Client: What is the target, and where does the binder sit?

Consultant: It is a protein from Nitrososphaeria annotated as an antibiotic biosynthesis monooxygenase, possibly just one domain of it. The site is mostly helical and mixes charged and hydrophobic side chains. The structures here are models, so every effect on binding is a prediction, not a measurement.

Client: The target sequence is: MEKTNENSSFRVLATLEAKSESRQELMDFLVSLVIPARKEEGNISYDLYRSTQNPNEFLFDEVWRTKGDFDRHYDSLKSQNNRERVRGLLAKPLEINTYLRVTE

The starting nanobody is: QVQLQESGGGLVQAGGSLRLSCTYSGQLFSNSILGWFRQAPGKERETVATITYGFGFTQYADAVKGRFTISRDNAKDTVYLEMNSLKPEDTAVYYCASMRLTGGRLAQENWGQGTQVTVSS

Predicted complex (target, then binder):
């Protein structure tokens, strides 16, 4: 029997910046990811934000039970048919940063 | 609200193909998602494929990737599911649905009545 501890969760912050002309198209794609991602094994939360300082910038705040659960999710995204279309919407390469909780 | 009607189901041999159609009416929004879902006897309803109303981004369940294609025709207010290389495991009632992702929740779900797809071995 596995013990689950909230403090062992794996947090991912993924930042995407759209080309100005592609902001709505990128947002539409990012929204399409939310429902399937929240149903994946090991997903604890999956939330999309738009920057208040840069209207072309979006942030996914993701929490996964393990790094392995996130890795499986990310590998699935890389295999999607939309990969080249989405790459063309970005002003900069996707930025992914990962975190472990320090406080209670 | 949004009304959806499926058609195109039927009996097909394994390895065969079938095209489902879903006509919809009523108000859709830029954050609306249209999709195909299925429920086999004794199983929970599952997502098959979705398409965003705005820019047409598609998502597929792993079990159907490479075999099924979701598309839509804006002029006819119709969403399609082209099913190729059908397997007996694809046997189910297929539902068309619309929904909105609002605040991280599925809201304003509207479902068609379903169409039976039966794949014989």
């Amino acid at each position: 029997m596995e013990k689950t501890n909230e403090n062992s969760s794996f947090r991912v912050l993924a930042t995407l910046e759209a080309k100005s002309e592609s902001r709505q198209e990128l947002m539409d794609f990012l929204v399409s990811l939310v429902i399937p991602a929240r149903k994946e094994e090991g997903n604890i939360s999956y939330d999309l934000y738009r920057s208040t300082q840069n209207p072309n910038e979006f942030l996914f705040d993701e929490v996964w039970r393990t790094k392995g659960d996130f890795d499986r999710h990310y590998d699935s995204l890389k295999s999607q048919n939309n990969r080249e279309r989405v790459r063309g919407l970005l002003a900069k390469p996707l930025e992914i940063n990962t975190y472990l909780r320090v406080t209670e | 609200q949004v009304q959806l009607q499926e058609s195109g189901g039927g009996l097909v041999q394994a390895g065969g193909s079938l095209r489902l159609s879903c006509t919809y009416s009523g108000q859709l929004f830029s954050n609306s998602i249209l999709g195909w879902f299925r429920q086999a006897p004794g199983k929970e309803r599952e997502t098959v494929a979705t398409i965003t109303y705005g820019f047409g981004f598609t998502q597929y369940a792993d079990a159907v990737k490479g075999r099924f294609t979701i598309s839509r025709d804006n002029a006819k207010d119709t969403v399609y599911l082209e099913m190729n290389s059908l397997k007996p495991e694809d046997t189910a009632v297929y539902y068309c649905a619309s929904m909105r992702l609002t605040g991280g929740r599925l809201a304003q779900e509207n479902w068609g009545q379903g169409t039976q797809v039966t794949v014989s071995s």

Consultant: We number each chain sequentially, without an antibody numbering scheme. Each variant is built on the current lead and compared with it.

Client: Take T52Y in CDR2. The binder's Thr52 hydrogen-bonds to the target's Asp28 and rests against Asp28 and Ser32.

Consultant: It is predicted to be strongly deleterious. The variant has no reliable pose, so its contacts are unknown. A large aromatic ring may not fit where the compact threonine meets the helix.

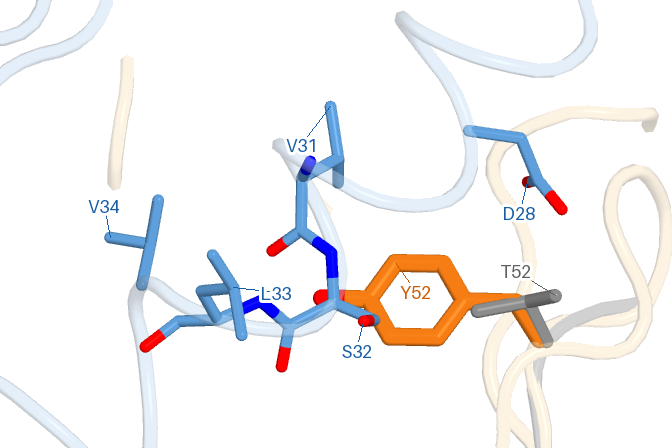
T52Y is overlaid on the earlier pose near target Asp28, Val31, Ser32, Leu33 and Val34, with the old side chain gray, the new one orange and target residues blue. Dashes in these pictures mark polar contacts in a single prediction; the text goes by what most predictions agree on, which may be fewer bonds.

Client: What about S30G with L101K? In CDR1, Ser30 grazes the target's Asp28; in CDR3, Leu101 packs against its Val31, Val34 and Ile35.

Consultant: Together they are predicted to be highly deleterious, and the binder cannot be placed with confidence. Putting a charged lysine on that hydrophobic patch is a plausible cause, though the glycine could contribute.

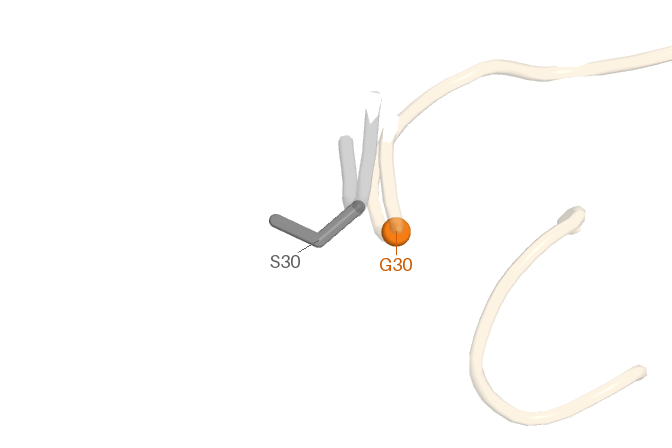
S30G is overlaid on the earlier pose, with no target residue close enough to draw.

Client: And G54F with F55A, in CDR2? Gly54 brushes the target's Asp28. Phe55 lies against its Gln24, Glu25 and Asp28, with backbone hydrogen bonds to Asp28 and Arg85.

Consultant: The prediction is deleterious, with no dependable pose. A bulky hydrophobic ring at 54 may be a poor neighbor for the acidic Asp28, but the mutations cannot be separated.

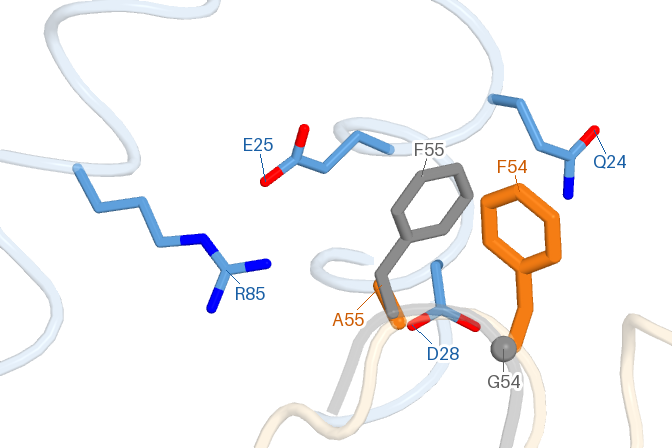
G54F and F55A are shown with target Gln24, Glu25, Asp28 and Arg85.

Client: How does I33L fare? Ile33, in CDR1, only just reaches the target's Ile35.

Consultant: It is predicted to be beneficial and becomes the current lead. Leu33 packs against the target's Pro36, perhaps because branching farther from the backbone improves its reach. New hydrogen bonds join binder Ser30 to target Asp28, the binder's Tyr60 backbone to Gln80, and binder Lys65 to Ser79. Meanwhile Thr52 leaves the target's Asp28 and Phe55 leaves its Gln24.

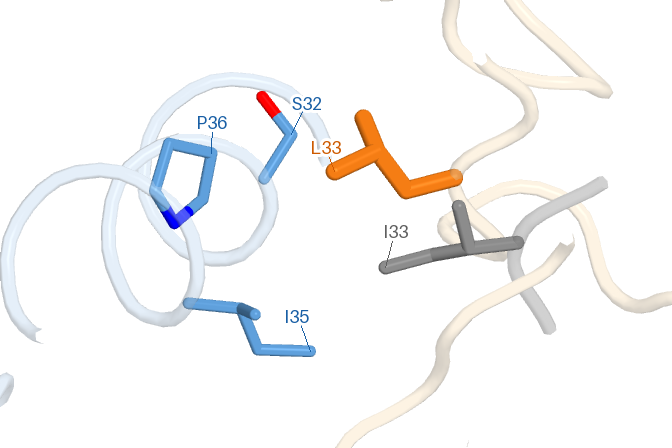
I33L is shown with target Ser32, Ile35 and Pro36.

Client: Consider N31E with A107S. Asn31 in CDR1 rests on the target's Asp28, and Ala107 in CDR3 on its Ile35.

Consultant: A strongly deleterious effect is predicted. Glu31 merely skims the target's Val31, and Ser107 has no lasting contact. Binder Thr52 and Phe55 gain packing, but Leu33 leaves the target's Pro36, and hydrogen bonds to its Asp28 and Asn82 disappear. Repulsion from Asp28, a polar group beside Ile35, or both could be responsible.

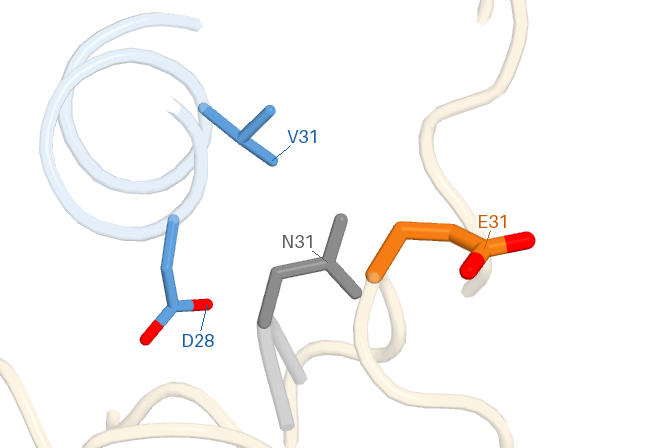
N31E is shown with target Asp28 and Val31.

Client: What does R105G do? This CDR3 arginine makes only glancing contact with the target's Arg38.

Consultant: This mutation is predicted to be beneficial, so the lead takes it on. The Gly105 backbone hydrogen-bonds to Arg38. Removing a positive charge near another, and giving the loop more freedom, probably allows that approach.

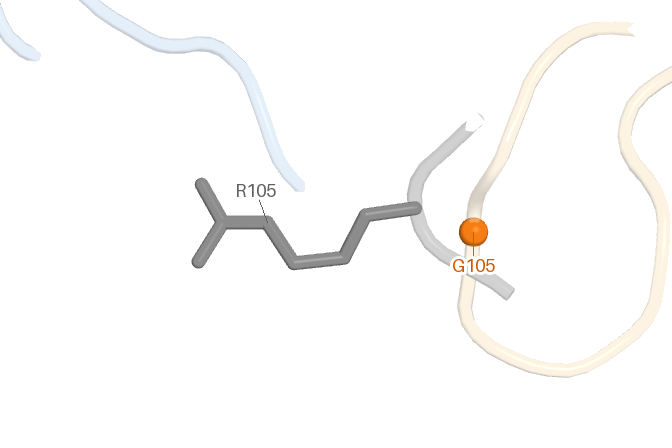
R105G is shown with the old binder overlaid on the new pose and no target residue close enough to draw.

Client: And A107S by itself? Ala107 still sits against the target's Ile35.

Consultant: Alone, it is predicted to be strongly deleterious. Serine hardly reaches Ile35, and Gly105 loses its bond to the target's Arg38. The hydroxyl probably suits this nonpolar spot poorly and shifts the loop. That could explain the result with N31E too, leaving the glutamate's own effect unknown.

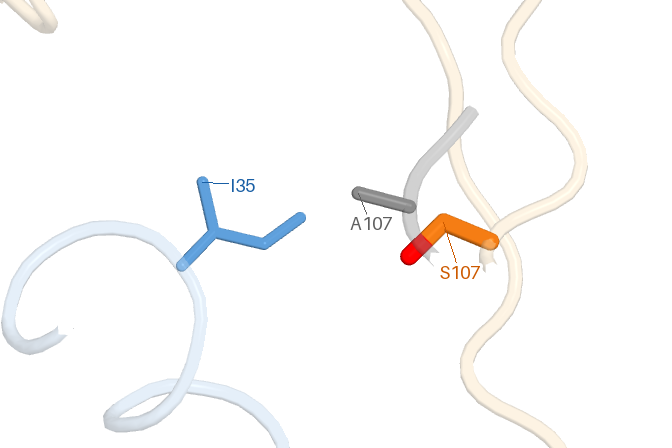
A107S is shown with target Ile35.

Client: What about L33G with F57G? Leu33 meets the target's Pro36, while Phe57 in CDR2 packs against its Glu25, Phe29, Arg85 and Val86.

Consultant: The pair is predicted to be severely deleterious, and no trustworthy pose emerges. Glycine strips away hydrophobic packing and loosens the backbone in both places, so either mutation could be to blame.

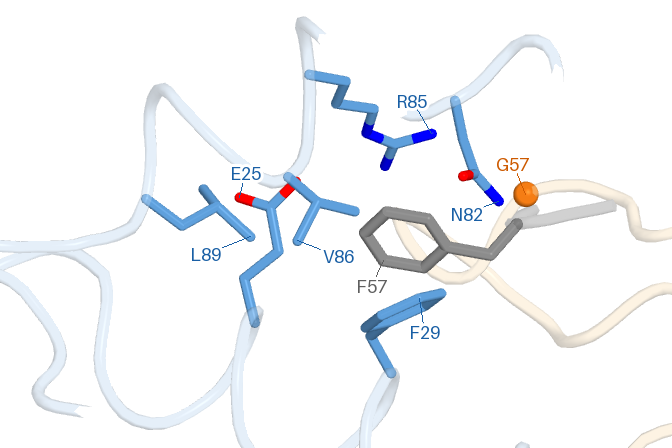
F57G is overlaid on the earlier pose near target Glu25, Phe29, Asn82, Arg85, Val86 and Leu89.

Client: Take S32P in CDR1 with L106D in CDR3. Neither binder residue keeps a steady contact in the current lead.

Consultant: The predicted effect is beneficial, and both are carried forward. Pro32 stays off the target, while Asp106 grazes its Arg38. Binder Asn31 replaces Ser30 in bonding to the target's Asp28, and framework Phe37 replaces Met99 against its Lys39. Proline may stiffen CDR1 and aspartate may complement the nearby positive charge, but neither is tested alone.

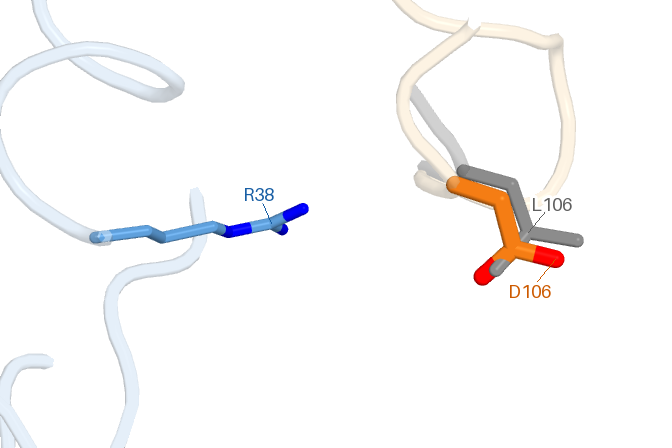
L106D is shown with target Arg38.

Client: How about L101Y? Leu101 covers the target's Val31, Val34 and Ile35.

Consultant: Tyrosine is predicted to be strongly deleterious. It packs against the target's Val34 and Arg38 but gives up Val31 and Ile35. The long, flat ring seems to fit this patch less well than a compact aliphatic side chain.

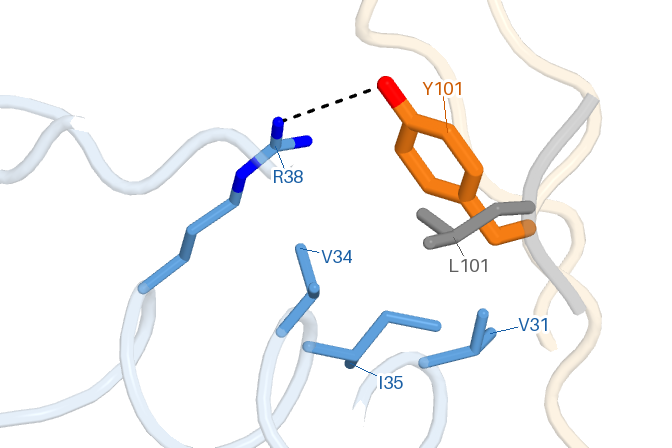
L101Y is shown with target Val31, Val34, Ile35 and Arg38.

Client: And M99L, also in CDR3? Met99 leans on the target's Ile35.

Consultant: That is predicted to be deleterious. Leu99 still meets Ile35, and binder Phe57 even adds packing on the target's Asn82, so the contacts do not explain it. Methionine's flexible, unbranched chain may simply fit better.

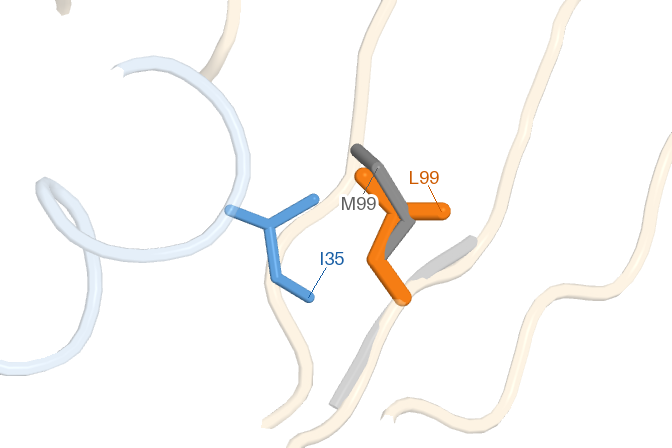
M99L is shown with target Ile35.

Client: What happens with L33T? Leu33 now packs against the target's Ser32 and Pro36.

Consultant: The models predict a deleterious change. Threonine only brushes Ser32 and misses Pro36. It is shorter and more polar than leucine and, like the original isoleucine, branches next to the backbone, which probably limits its reach.

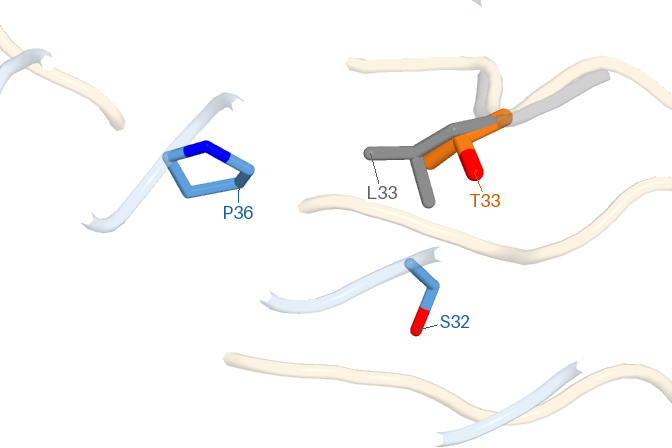
L33T is shown with target Ser32 and Pro36.

Client: What about E109P? Glu109 in CDR3 forms a salt bridge with the target's Lys39.

Consultant: It is predicted to be highly deleterious, leaving the pose uncertain. Proline removes the charge that pairs with Lys39 and restricts the backbone, and either change could unsettle the loop.

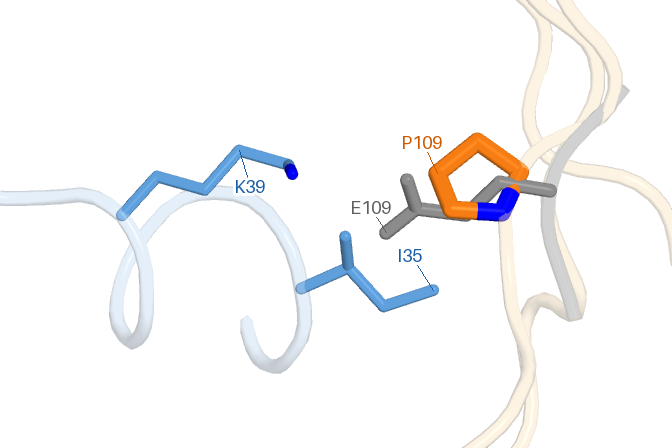
E109P is overlaid on the earlier pose near target Ile35 and Lys39.

Client: Suppose G56Q accompanies L101Y. Gly56 in CDR2 skims the target's Arg85, and Leu101 rests on its Val31, Val34 and Ile35.

Consultant: This variant is predicted to be strongly deleterious. Gln56 still only skims Arg85. Tyr101 packs against the target's Val34, Ile35 and Arg38 and hydrogen-bonds to the Ile35 backbone, but those contacts do not rescue it. The tyrosine's result on its own makes it the likelier cause.

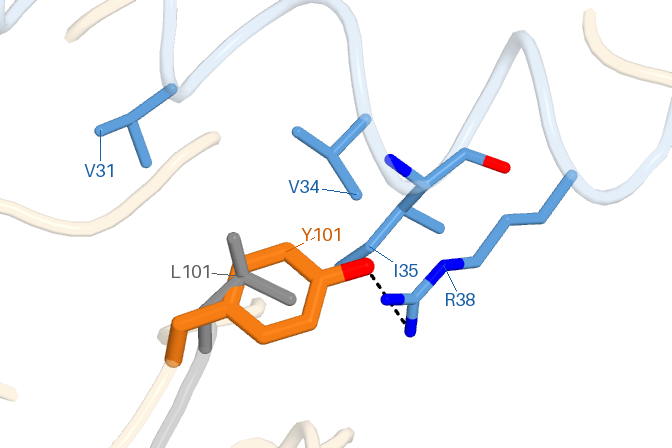
L101Y is shown with target Val31, Val34, Ile35 and Arg38.

Client: And G54R with F55G? Gly54 has no steady contact now. Phe55 lies on the target's Glu25 and Asp28, and its backbone bonds to Arg85.

Consultant: These are predicted to be beneficial, and both join the lead. Arg54 forms a salt bridge with Asp28, while binder Asn31 loses its hydrogen bond there. Gly55 keeps the backbone bond to Arg85, which needs no side chain. The charge pairing may be the gain, with glycine making room, though the two are not separated.

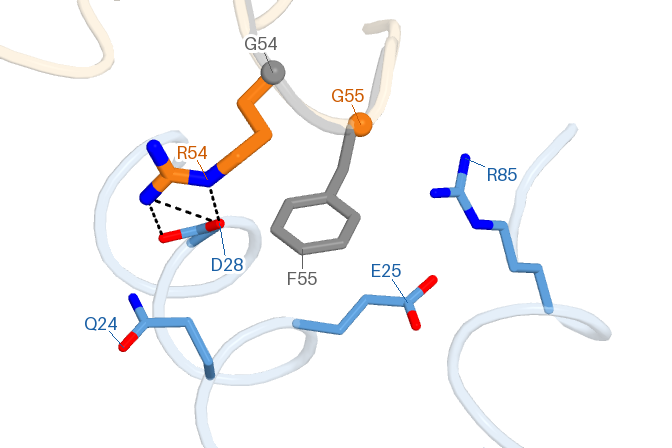
G54R and F55G are shown with target Gln24, Glu25, Asp28 and Arg85.

Client: What about L28T in CDR1 with Q108E in CDR3? Neither binder residue touches the target consistently.

Consultant: The prediction is beneficial, and this variant becomes the current lead. Neither new residue makes a steady contact, so the contacts offer no explanation. An indirect effect on loop shape or overall charge is possible.

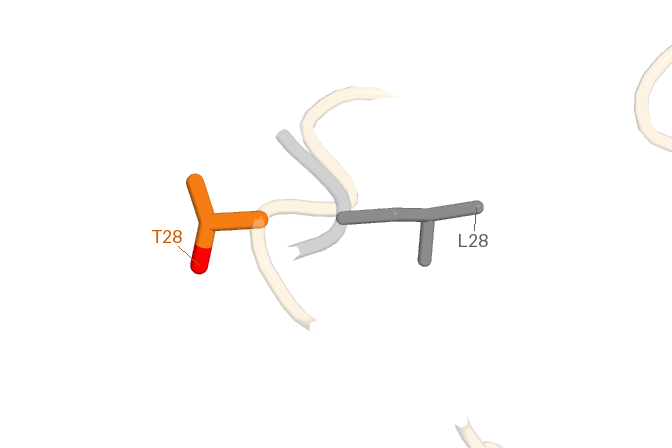
L28T is shown with no target residue close enough to draw.

Client: Consider G105R with A107D. The Gly105 backbone bonds to the target's Arg38, and Ala107 packs against its Ile35.

Consultant: They are predicted to be severely deleterious. Neither new residue holds a contact, and Leu101 shifts from the target's Val34 and Ile35 toward its Ser32. Arginine near Arg38 and an acid beside Ile35 both look mismatched, consistent with the earlier single mutations at these positions.

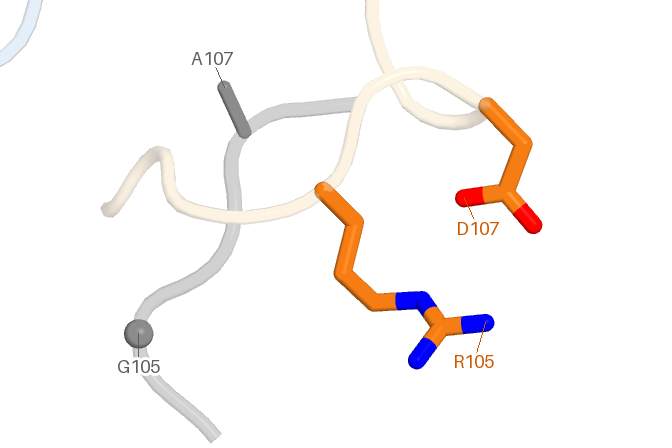
G105R and A107D are shown with the old binder overlaid on the new pose and no target residue close enough to draw.

Client: How do G56P and L101I fare? Gly56 brushes the target's Arg85, and Leu101 spans its Val31, Val34 and Ile35.

Consultant: A strongly deleterious outcome is predicted. Pro56 packs against Arg85, but Gly55 loses its backbone bond there. Binder Gln59 moves from the target's Gln80 toward its Ser32 and Leu33. Ile101 keeps Val34 and Ile35 but not Val31. Proline may distort the CDR2 turn, although isoleucine's share is unknown.

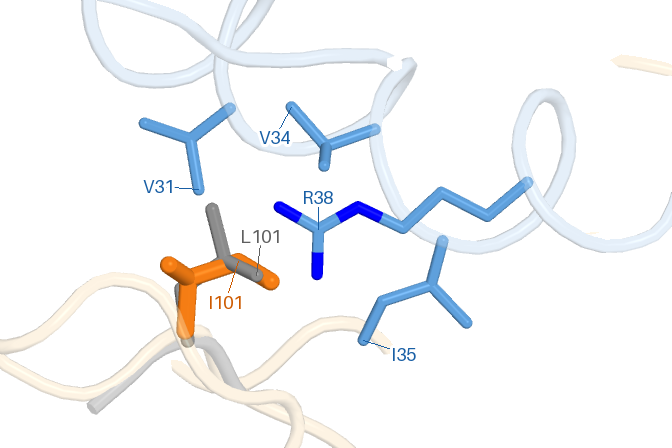
L101I is shown with target Val31, Val34, Ile35 and Arg38.

Client: And L101V alone, with Leu101 on that same patch?

Consultant: Valine is predicted to be neutral, so the lead keeps leucine. Val101 holds the target's Val34 and Ile35 but loses Val31, and binder Lys65 stops packing on the target's Ser79. The Val31 contact therefore seems dispensable, which points tentatively to proline as the problem in the previous variant.

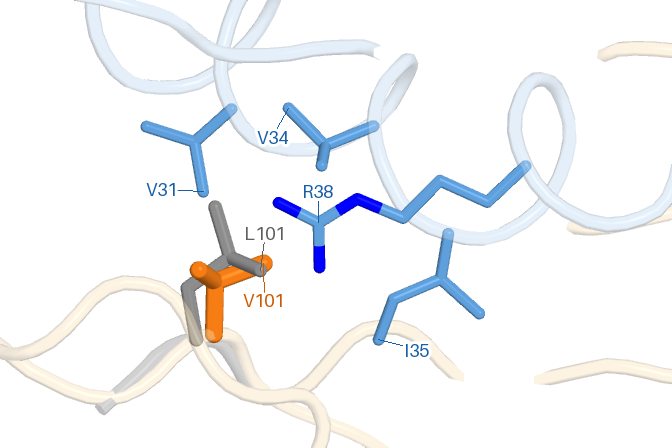
L101V is shown with target Val31, Val34, Ile35 and Arg38.

Client: Which design comes out best?

Consultant: The one carrying L28T, S32P, I33L, G54R, F55G, R105G, L106D and Q108E. It is predicted to be a large improvement on the start, with a confidently modeled interface.

Its sequence is: QVQLQESGGGLVQAGGSLRLSCTYSGQTFSNPLLGWFRQAPGKERETVATITYRGGFTQYADAVKGRFTISRDNAKDTVYLEMNSLKPEDTAVYYCASMRLTGGGDAEENWGQGTQVTVSS

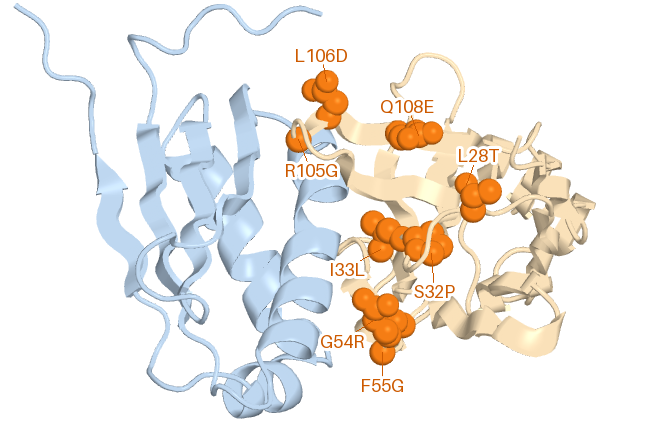
The whole final complex is shown with the target pale blue, the binder pale orange and side chains that differ from the start as orange spheres.

Client: So what does this target want from a binder?

Consultant: The predictions favor compact nonpolar packing around the target's Val34, Ile35 and Pro36. On the binder, that means leucine or valine at 101, methionine at 99, alanine at 107 and leucine at 33.

Around that patch they favor complementary charges: binder Arg54 against target Asp28, and Glu109 against target Lys39. Glycine at 105 lets the binder's backbone bond to the target's Arg38, as Gly55 does to its Arg85.

Binder Phe57 lies against the target's Glu25, Phe29 and Arg85, though its contribution is not isolated. The binder's Thr58, Tyr60, Asp62 and Lys65, never mutated here, add hydrogen bonds to the target's Asn82, Gln80, Ser76 and Ser79.

The models disfavor tyrosine at binder positions 52 and 101, threonine at 33, leucine at 99, arginine at 105, a polar side chain at 107 and proline at 109. On evidence from paired mutations only, they also discourage lysine at 101, phenylalanine at 54, proline at 56 and glycine at 57.